The target was the bacterial small ribosomal subunit protein uS9: MASRRPVYATGKRKEAVAKLWLIPGGTGKEDINGRGMLDYFGRESLIILIKQPLVAAELEGKFDIKANLLGGGKSGQAGALRLAIARALVKHNPELKPLMRQNGFLTRDAREVERKKYGQPKARKRFQFSKR

The starting nanobody, numbered sequentially along its chain, was: QVQLQESGGGLVQAGGSLRLSCAASGSLFRFNRMGWYRQAPGKEREFVAAIGVLGGTDYADSVKGRFTISRDNAKNTVYLQMNSLKPEDTAVYYCAVKDIVRGGKVYWGQGTQVTVSS

This is the structural model for those sequences.
Amino acid sequence: MASRRPVYATGKRKEAVAKLWLIPGGTGKEDINGRGMLDYFGRESLIILIKQPLVAAELEGKFDIKANLLGGGKSGQAGALRLAIARALVKHNPELKPLMRQNGFLTRDAREVERKKYGQPKARKRFQFSKR
Amino acid sequence: QVQLQESGGGLVQAGGSLRLSCAASGSLFRFNRMGWYRQAPGKEREFVAAIGVLGGTDYADSVKGRFTISRDNAKNTVYLQMNSLKPEDTAVYYCAVKDIVRGGKVYWGQGTQVTVSS
């Protein structure tokens, strides 16, 4: 009765989009656009960044990772993938949400905040909170 | 140039205690789960205990309650406190790390002998 259903999540950072399938009970297999993770990203620091949510949750090696990455550069894609992993972990075990938020793994980039600023009606910023 | 260096093995009577140490290079220690394995003569190497970066532990059923793994991040060192030792604990004990950067490539120390007499 092992659940091996992939947990799907997405992440975005700058121009980069990550589509992630996180597979519980894995042997640590990694498939990033058809390549190994270090082979694809080329830099150890990016691998460490990507796996931070797994390390924080003490779940290293407990999942297989399959991802399709689009857009942006390798650094942006690494950030997008980290966000996707954090989201997938929360989907898999909602008790992990405070840990992921506490470590900043669920925070969207400044572009998401900036988009809300430009696209949001001025009412919230120009509306004085009623002291009534 | 040693990546992992075990120490603390020796001869001990059944019921006794030993503390094993494994010093690791900072690059292997800092971001990785650290583990202990053992191999008795004529047997396959088997898992004993592991500790994650943030201190979460795993133990083989045969050692639960008797062995305690810990890590000292300032010293890049992992420890295995072995209590209530039994003759069947006799083995060469290896420190190991599965490197998350290199797809789980395993680095092994040279091992330290633990012999438990009856």

However plausible they look, all structures and binding effects here were computed, not measured.

The first candidate, V101→H in the binder's CDR3, sharply decreased predicted affinity relative to the starting design, which remained the reference. The valine had nestled among target L38, E44 and I48, whereas the variant could not be placed reliably. A larger, polar ring probably suited this mostly hydrophobic helical patch poorly.

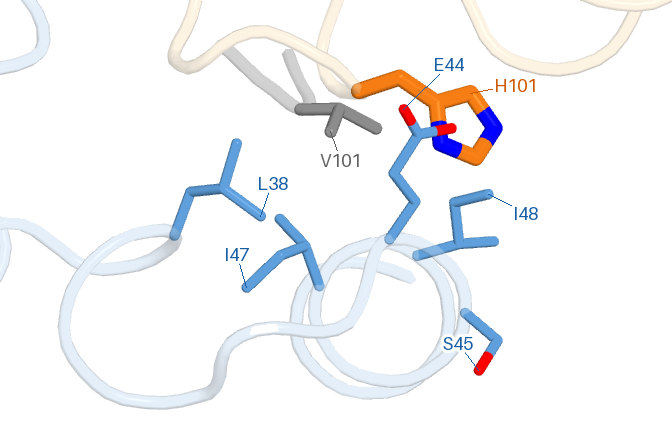
V101→H laid onto the earlier pose, with the old side chain in gray, the new one in orange, and target L38, E44, I47 and I48 in blue. Dashes in these pictures mark polar contacts in a single prediction; the text goes by what most predictions agree on, which may be fewer bonds.

G52→N in CDR2 was predicted to be strongly deleterious. The glycine had only grazed target E58, and no dependable binding mode emerged with asparagine, so the contacts left the loss unexplained.

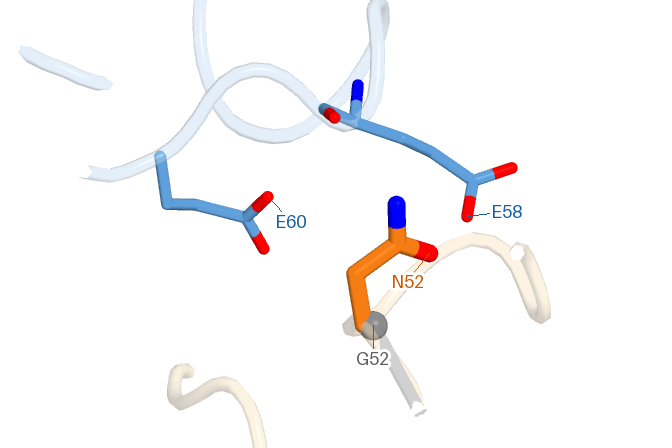
G52→N laid onto the earlier pose, beside target E58 and E60.

With I100→E in CDR3, the nanobody was predicted to bind more weakly. The isoleucine had rested against target K51 and formed a backbone hydrogen bond to it. Glutamate might seem a natural partner for lysine, but the variant's placement was uncertain. Lost hydrophobic contact and repulsion from nearby target E30 and E60 were both possible causes.

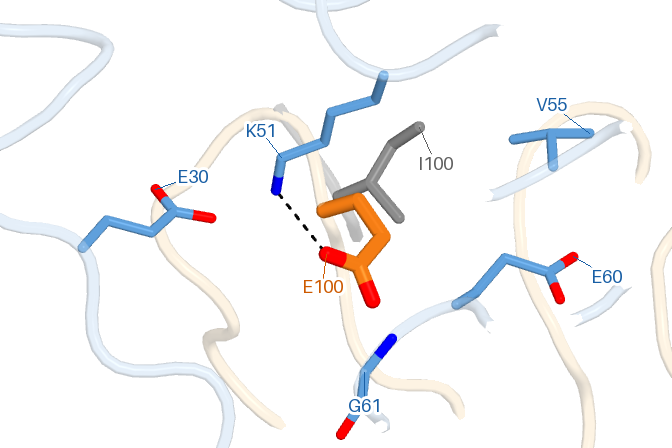
I100→E among target E30, K51, V55 and E60.

Combining G56→F in CDR2 with V101→I and R102→K in CDR3 was predicted to destabilize the complex severely. In the reference, G56 made a backbone hydrogen bond to target E58, V101 occupied the hydrophobic patch, and R102 formed a salt bridge with target E44. The candidate had no trustworthy pose, and no single swap could be blamed.

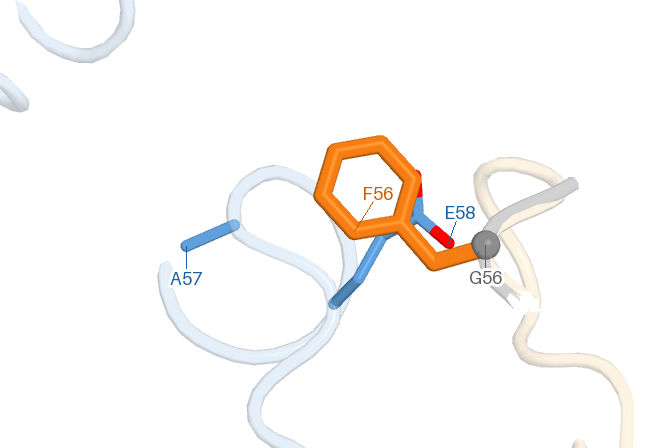
G56→F laid onto the earlier pose, next to target A57 and E58.

L54→R in CDR2 increased predicted affinity, and this candidate became the reference. Leucine had contacted target A56, while arginine lay against both A56 and E58. Its longer reach may have helped, as might its positive charge beside a glutamate, although no salt bridge appeared. Elsewhere, binder I100 gained contact with target E60, and binder V101 with target I47.

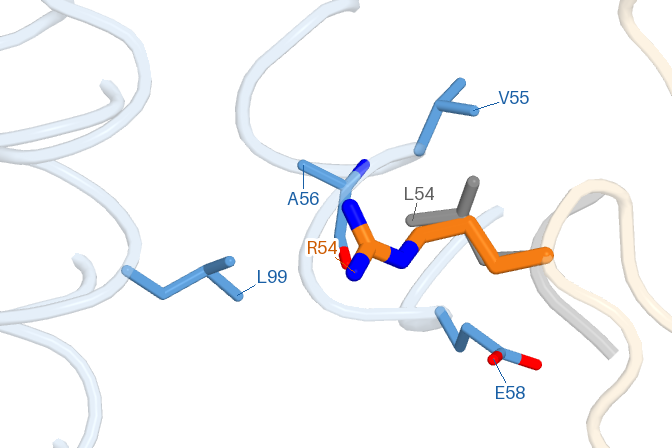
L54→R with target V55, A56 and E58.

A candidate carrying G52→H and V53→I in CDR2 plus R102→K in CDR3 was far inferior by the score. Binder V53 had leaned on target V55 and binder R102 had paired with target E44, but the variant found no convincing position. Even conservative swaps can upset close packing or salt bridge geometry, though their separate effects were unknown here.

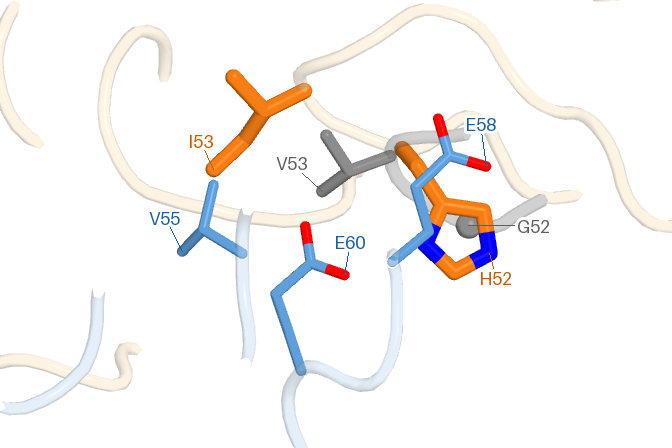
V53→I and G52→H near target V55, E58 and E60.

G52→H together with K98→R and G104→N in CDR3 was predicted to stabilize the complex, and all three swaps entered the reference. H52 lay against target E58 and hydrogen bonded to target E60. N104, replacing a glycine with no steady partner, touched target G28 and hydrogen bonded to its backbone and to target E30. Binder residue 98 still only brushed target G61, and binder V101 lost contact with target L38. The new polar contacts with the target's loops and strand offered a likely explanation, but this comparison could not apportion credit.

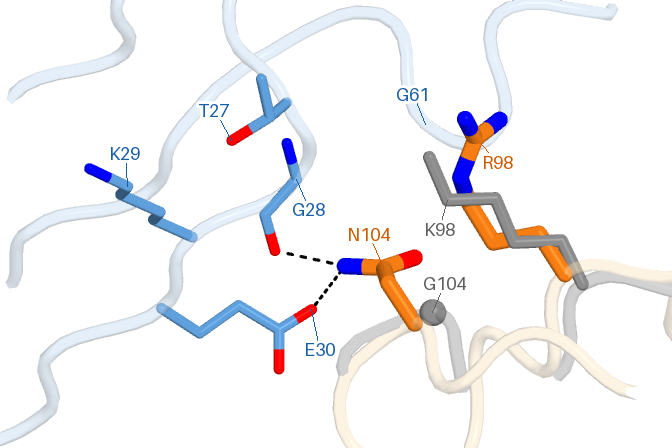
G104→N and K98→R with target G28, E30 and G61.

R98→H in CDR3 was predicted to be beneficial and was carried forward. Arginine had skimmed target G61, and histidine made no consistent target contact at all. Binder V101 regained target L38, while binder N104 lost its hydrogen bond to target E30. The contacts gave no clear explanation; an indirect effect on the shape of CDR3 was one possibility.

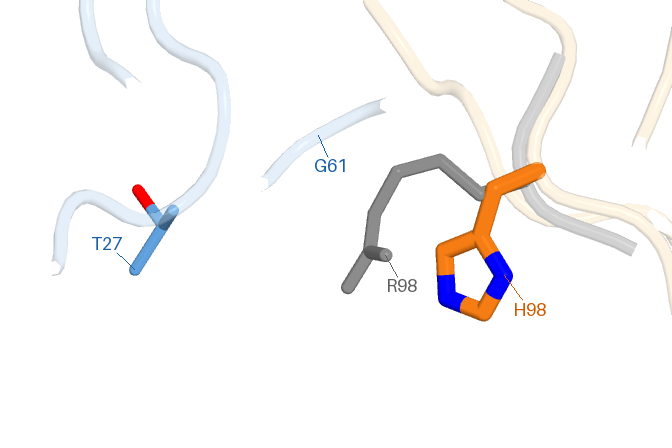
R98→H near target T27 and G61.

Predicted affinity decreased with H52→G in CDR2. Glycine gave up the hydrogen bond to target E60 and kept only a glancing contact with target E58. This isolated the histidine's contribution and suggested that the earlier candidate combining it with V53→I and R102→K had suffered from one or both of those swaps.

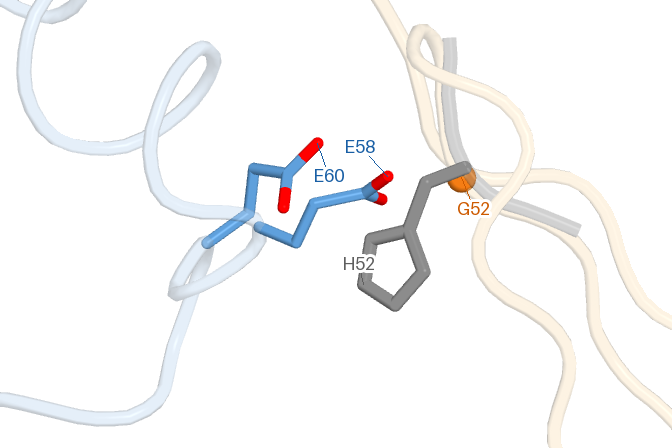
H52→G beside target E58 and E60.

When H52→G was joined by I100→L and N104→G in CDR3, the nanobody was predicted to bind far more weakly. The glycines lost the hydrogen bonds to target E60 and the target G28 backbone. L100 preserved the interactions with target K51 but traded target E60 for V55, and binder V101 picked up target I47. The drop exceeded that for H52→G alone, implying a further cost from at least one CDR3 swap.

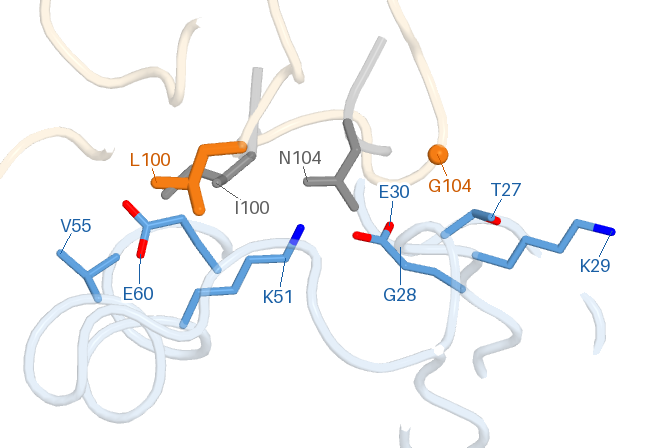
I100→L and N104→G with target G28, K51, V55 and E60.

F31→L in CDR1, R54→S in CDR2 and G103→R in CDR3 together cut predicted affinity steeply. Previously, F31 had rested on target I48, R54 had spanned target A56 and E58, and G103 had sat at the fringe of target G28 and E30. The new complex could not be modelled with confidence. Shorter side chains at 31 and 54, or crowding at 103, could have been responsible.

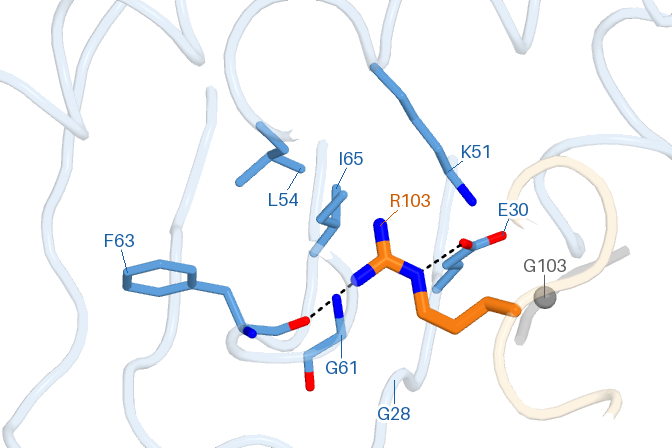
G103→R among target G28, E30, K51 and G61.

The combination of F31→Y, R54→S and N104→H, one swap in each CDR, was predicted to be highly deleterious. Y31 stayed on target I48, S54 exchanged the packing against target A56 and E58 for a hydrogen bond to E58, and H104 touched target G28 without bonding to its backbone. The whole binder also shifted, further obscuring the individual effects.

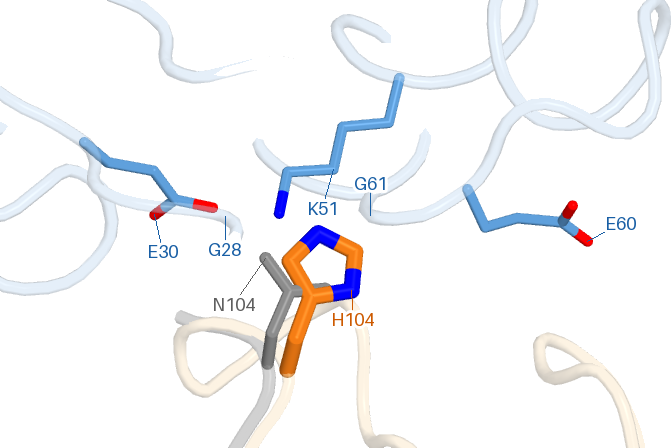
N104→H with target G28, E30, K51 and E60.

F31→W in CDR1 was predicted to be neutral, so the reference kept phenylalanine. Both rings lay against target I48, and the larger one apparently found nothing more to grip.

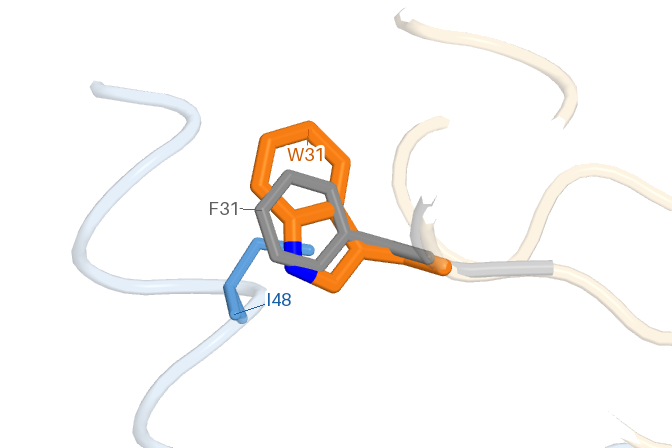
F31→W beside target I48.

R54→M in CDR2 left predicted affinity essentially unchanged, and arginine stayed. Methionine covered target A56 and E58 just as arginine had. Since it is uncharged, the earlier gain over leucine probably owed more to a long, flexible side chain than to positive charge.

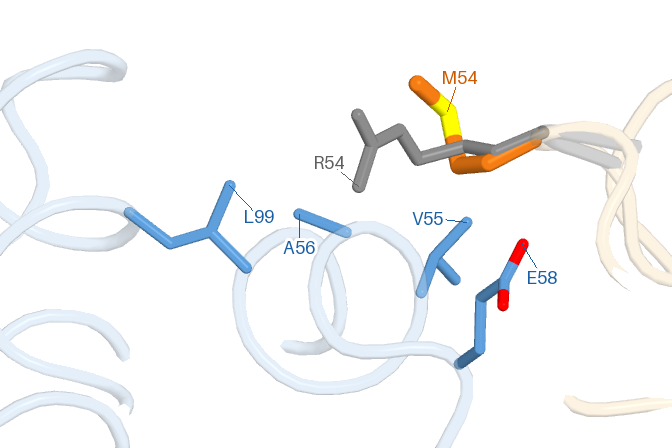
R54→M with target V55, A56 and E58.

H52→N in CDR2 was predicted to destabilize the complex greatly. Asparagine hydrogen bonded to target E58 instead of E60, while binder V53 lost target V55 and binder R54 lost target A56 and E58. The change of partner may have pulled CDR2 out of position, which would also fit the poor showing of G52→N.

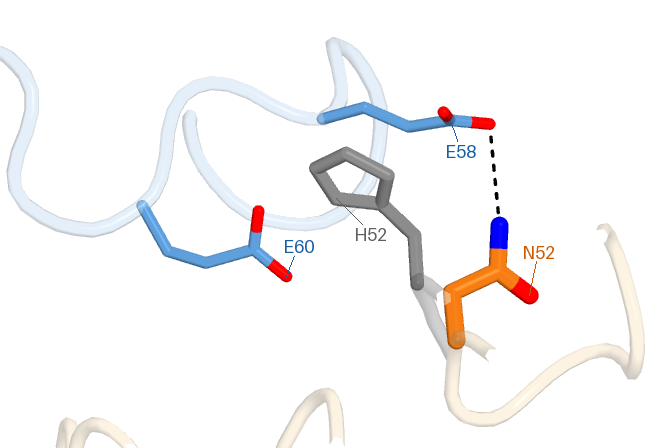
H52→N beside target E58 and E60.

By the score, V53→N in CDR2 was much inferior to the reference. Valine had sat snugly against target V55, whereas asparagine hardly reached V55 or target E60. A polar amide was presumably a poor substitute in this hydrophobic contact.

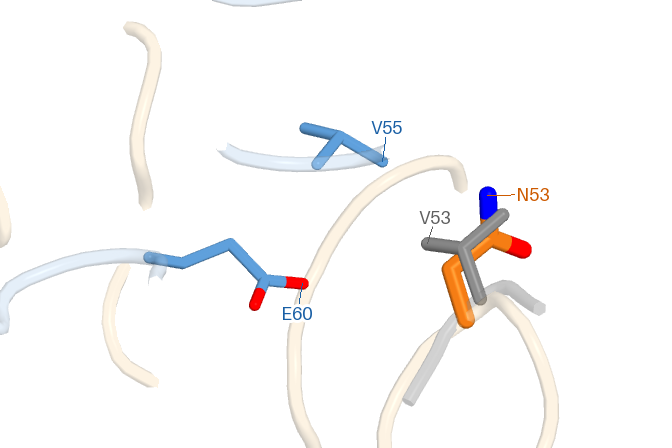
V53→N near target V55 and E60.

G56→V in CDR2 brought a large decrease in predicted affinity. Valine touched target E58, but the backbone hydrogen bond to that residue disappeared. Glycine can adopt backbone angles that other residues resist, and the bond may have depended on that freedom, consistent with the candidate containing G56→F.

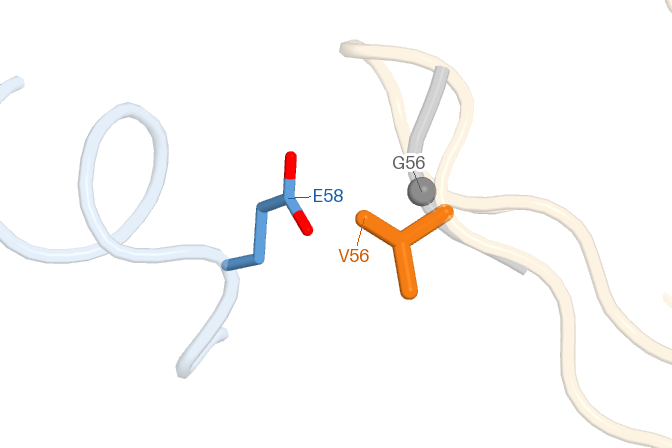
G56→V beside target E58.

The best design overall carried G52→H, L54→R, K98→H and G104→N, and was predicted to bind far more tightly than the start, with a confidently modelled interface: QVQLQESGGGLVQAGGSLRLSCAASGSLFRFNRMGWYRQAPGKEREFVAAIHVRGGTDYADSVKGRFTISRDNAKNTVYLQMNSLKPEDTAVYYCAVHDIVRGNKVYWGQGTQVTVSS

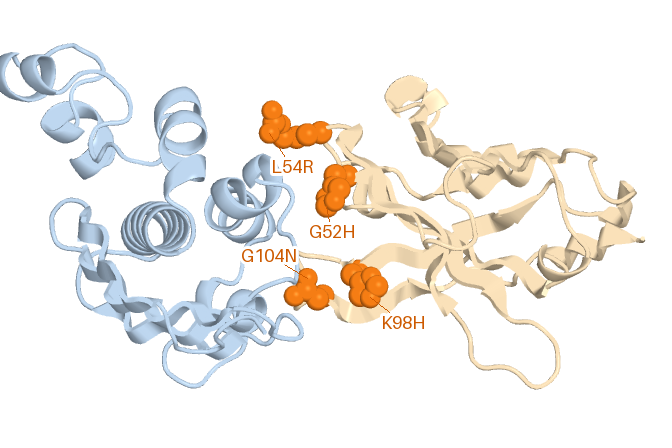
The final complex, with the target in pale blue, the binder in pale orange, and side chains that differ from the start as orange spheres.

Against this target, the predictions favored hydrophobic contact along the helices, flanked by hydrogen bonds to the loops. On the helices, that meant an aromatic ring at binder 31 against target I48, binder V53 against target V55, binder I100 packed and backbone bonded to target K51, and a compact binder V101 among target L38, E44 and I48. Binder R102 supplied a salt bridge to target E44, though it was never tested alone. Toward the loops, the preferred binder residues were H52 for target E58 and E60, a long arginine or methionine at 54 across target A56 and E58, and G56 for its backbone bond to target E58. Binder N104 bonded to the target G28 backbone, without its benefit being isolated, and histidine was preferred to arginine at binder 98 despite lacking a steady contact. In the binder, the predictions argued against asparagine at 52 or 53, added bulk at 56, glutamate at 100 and histidine at 101.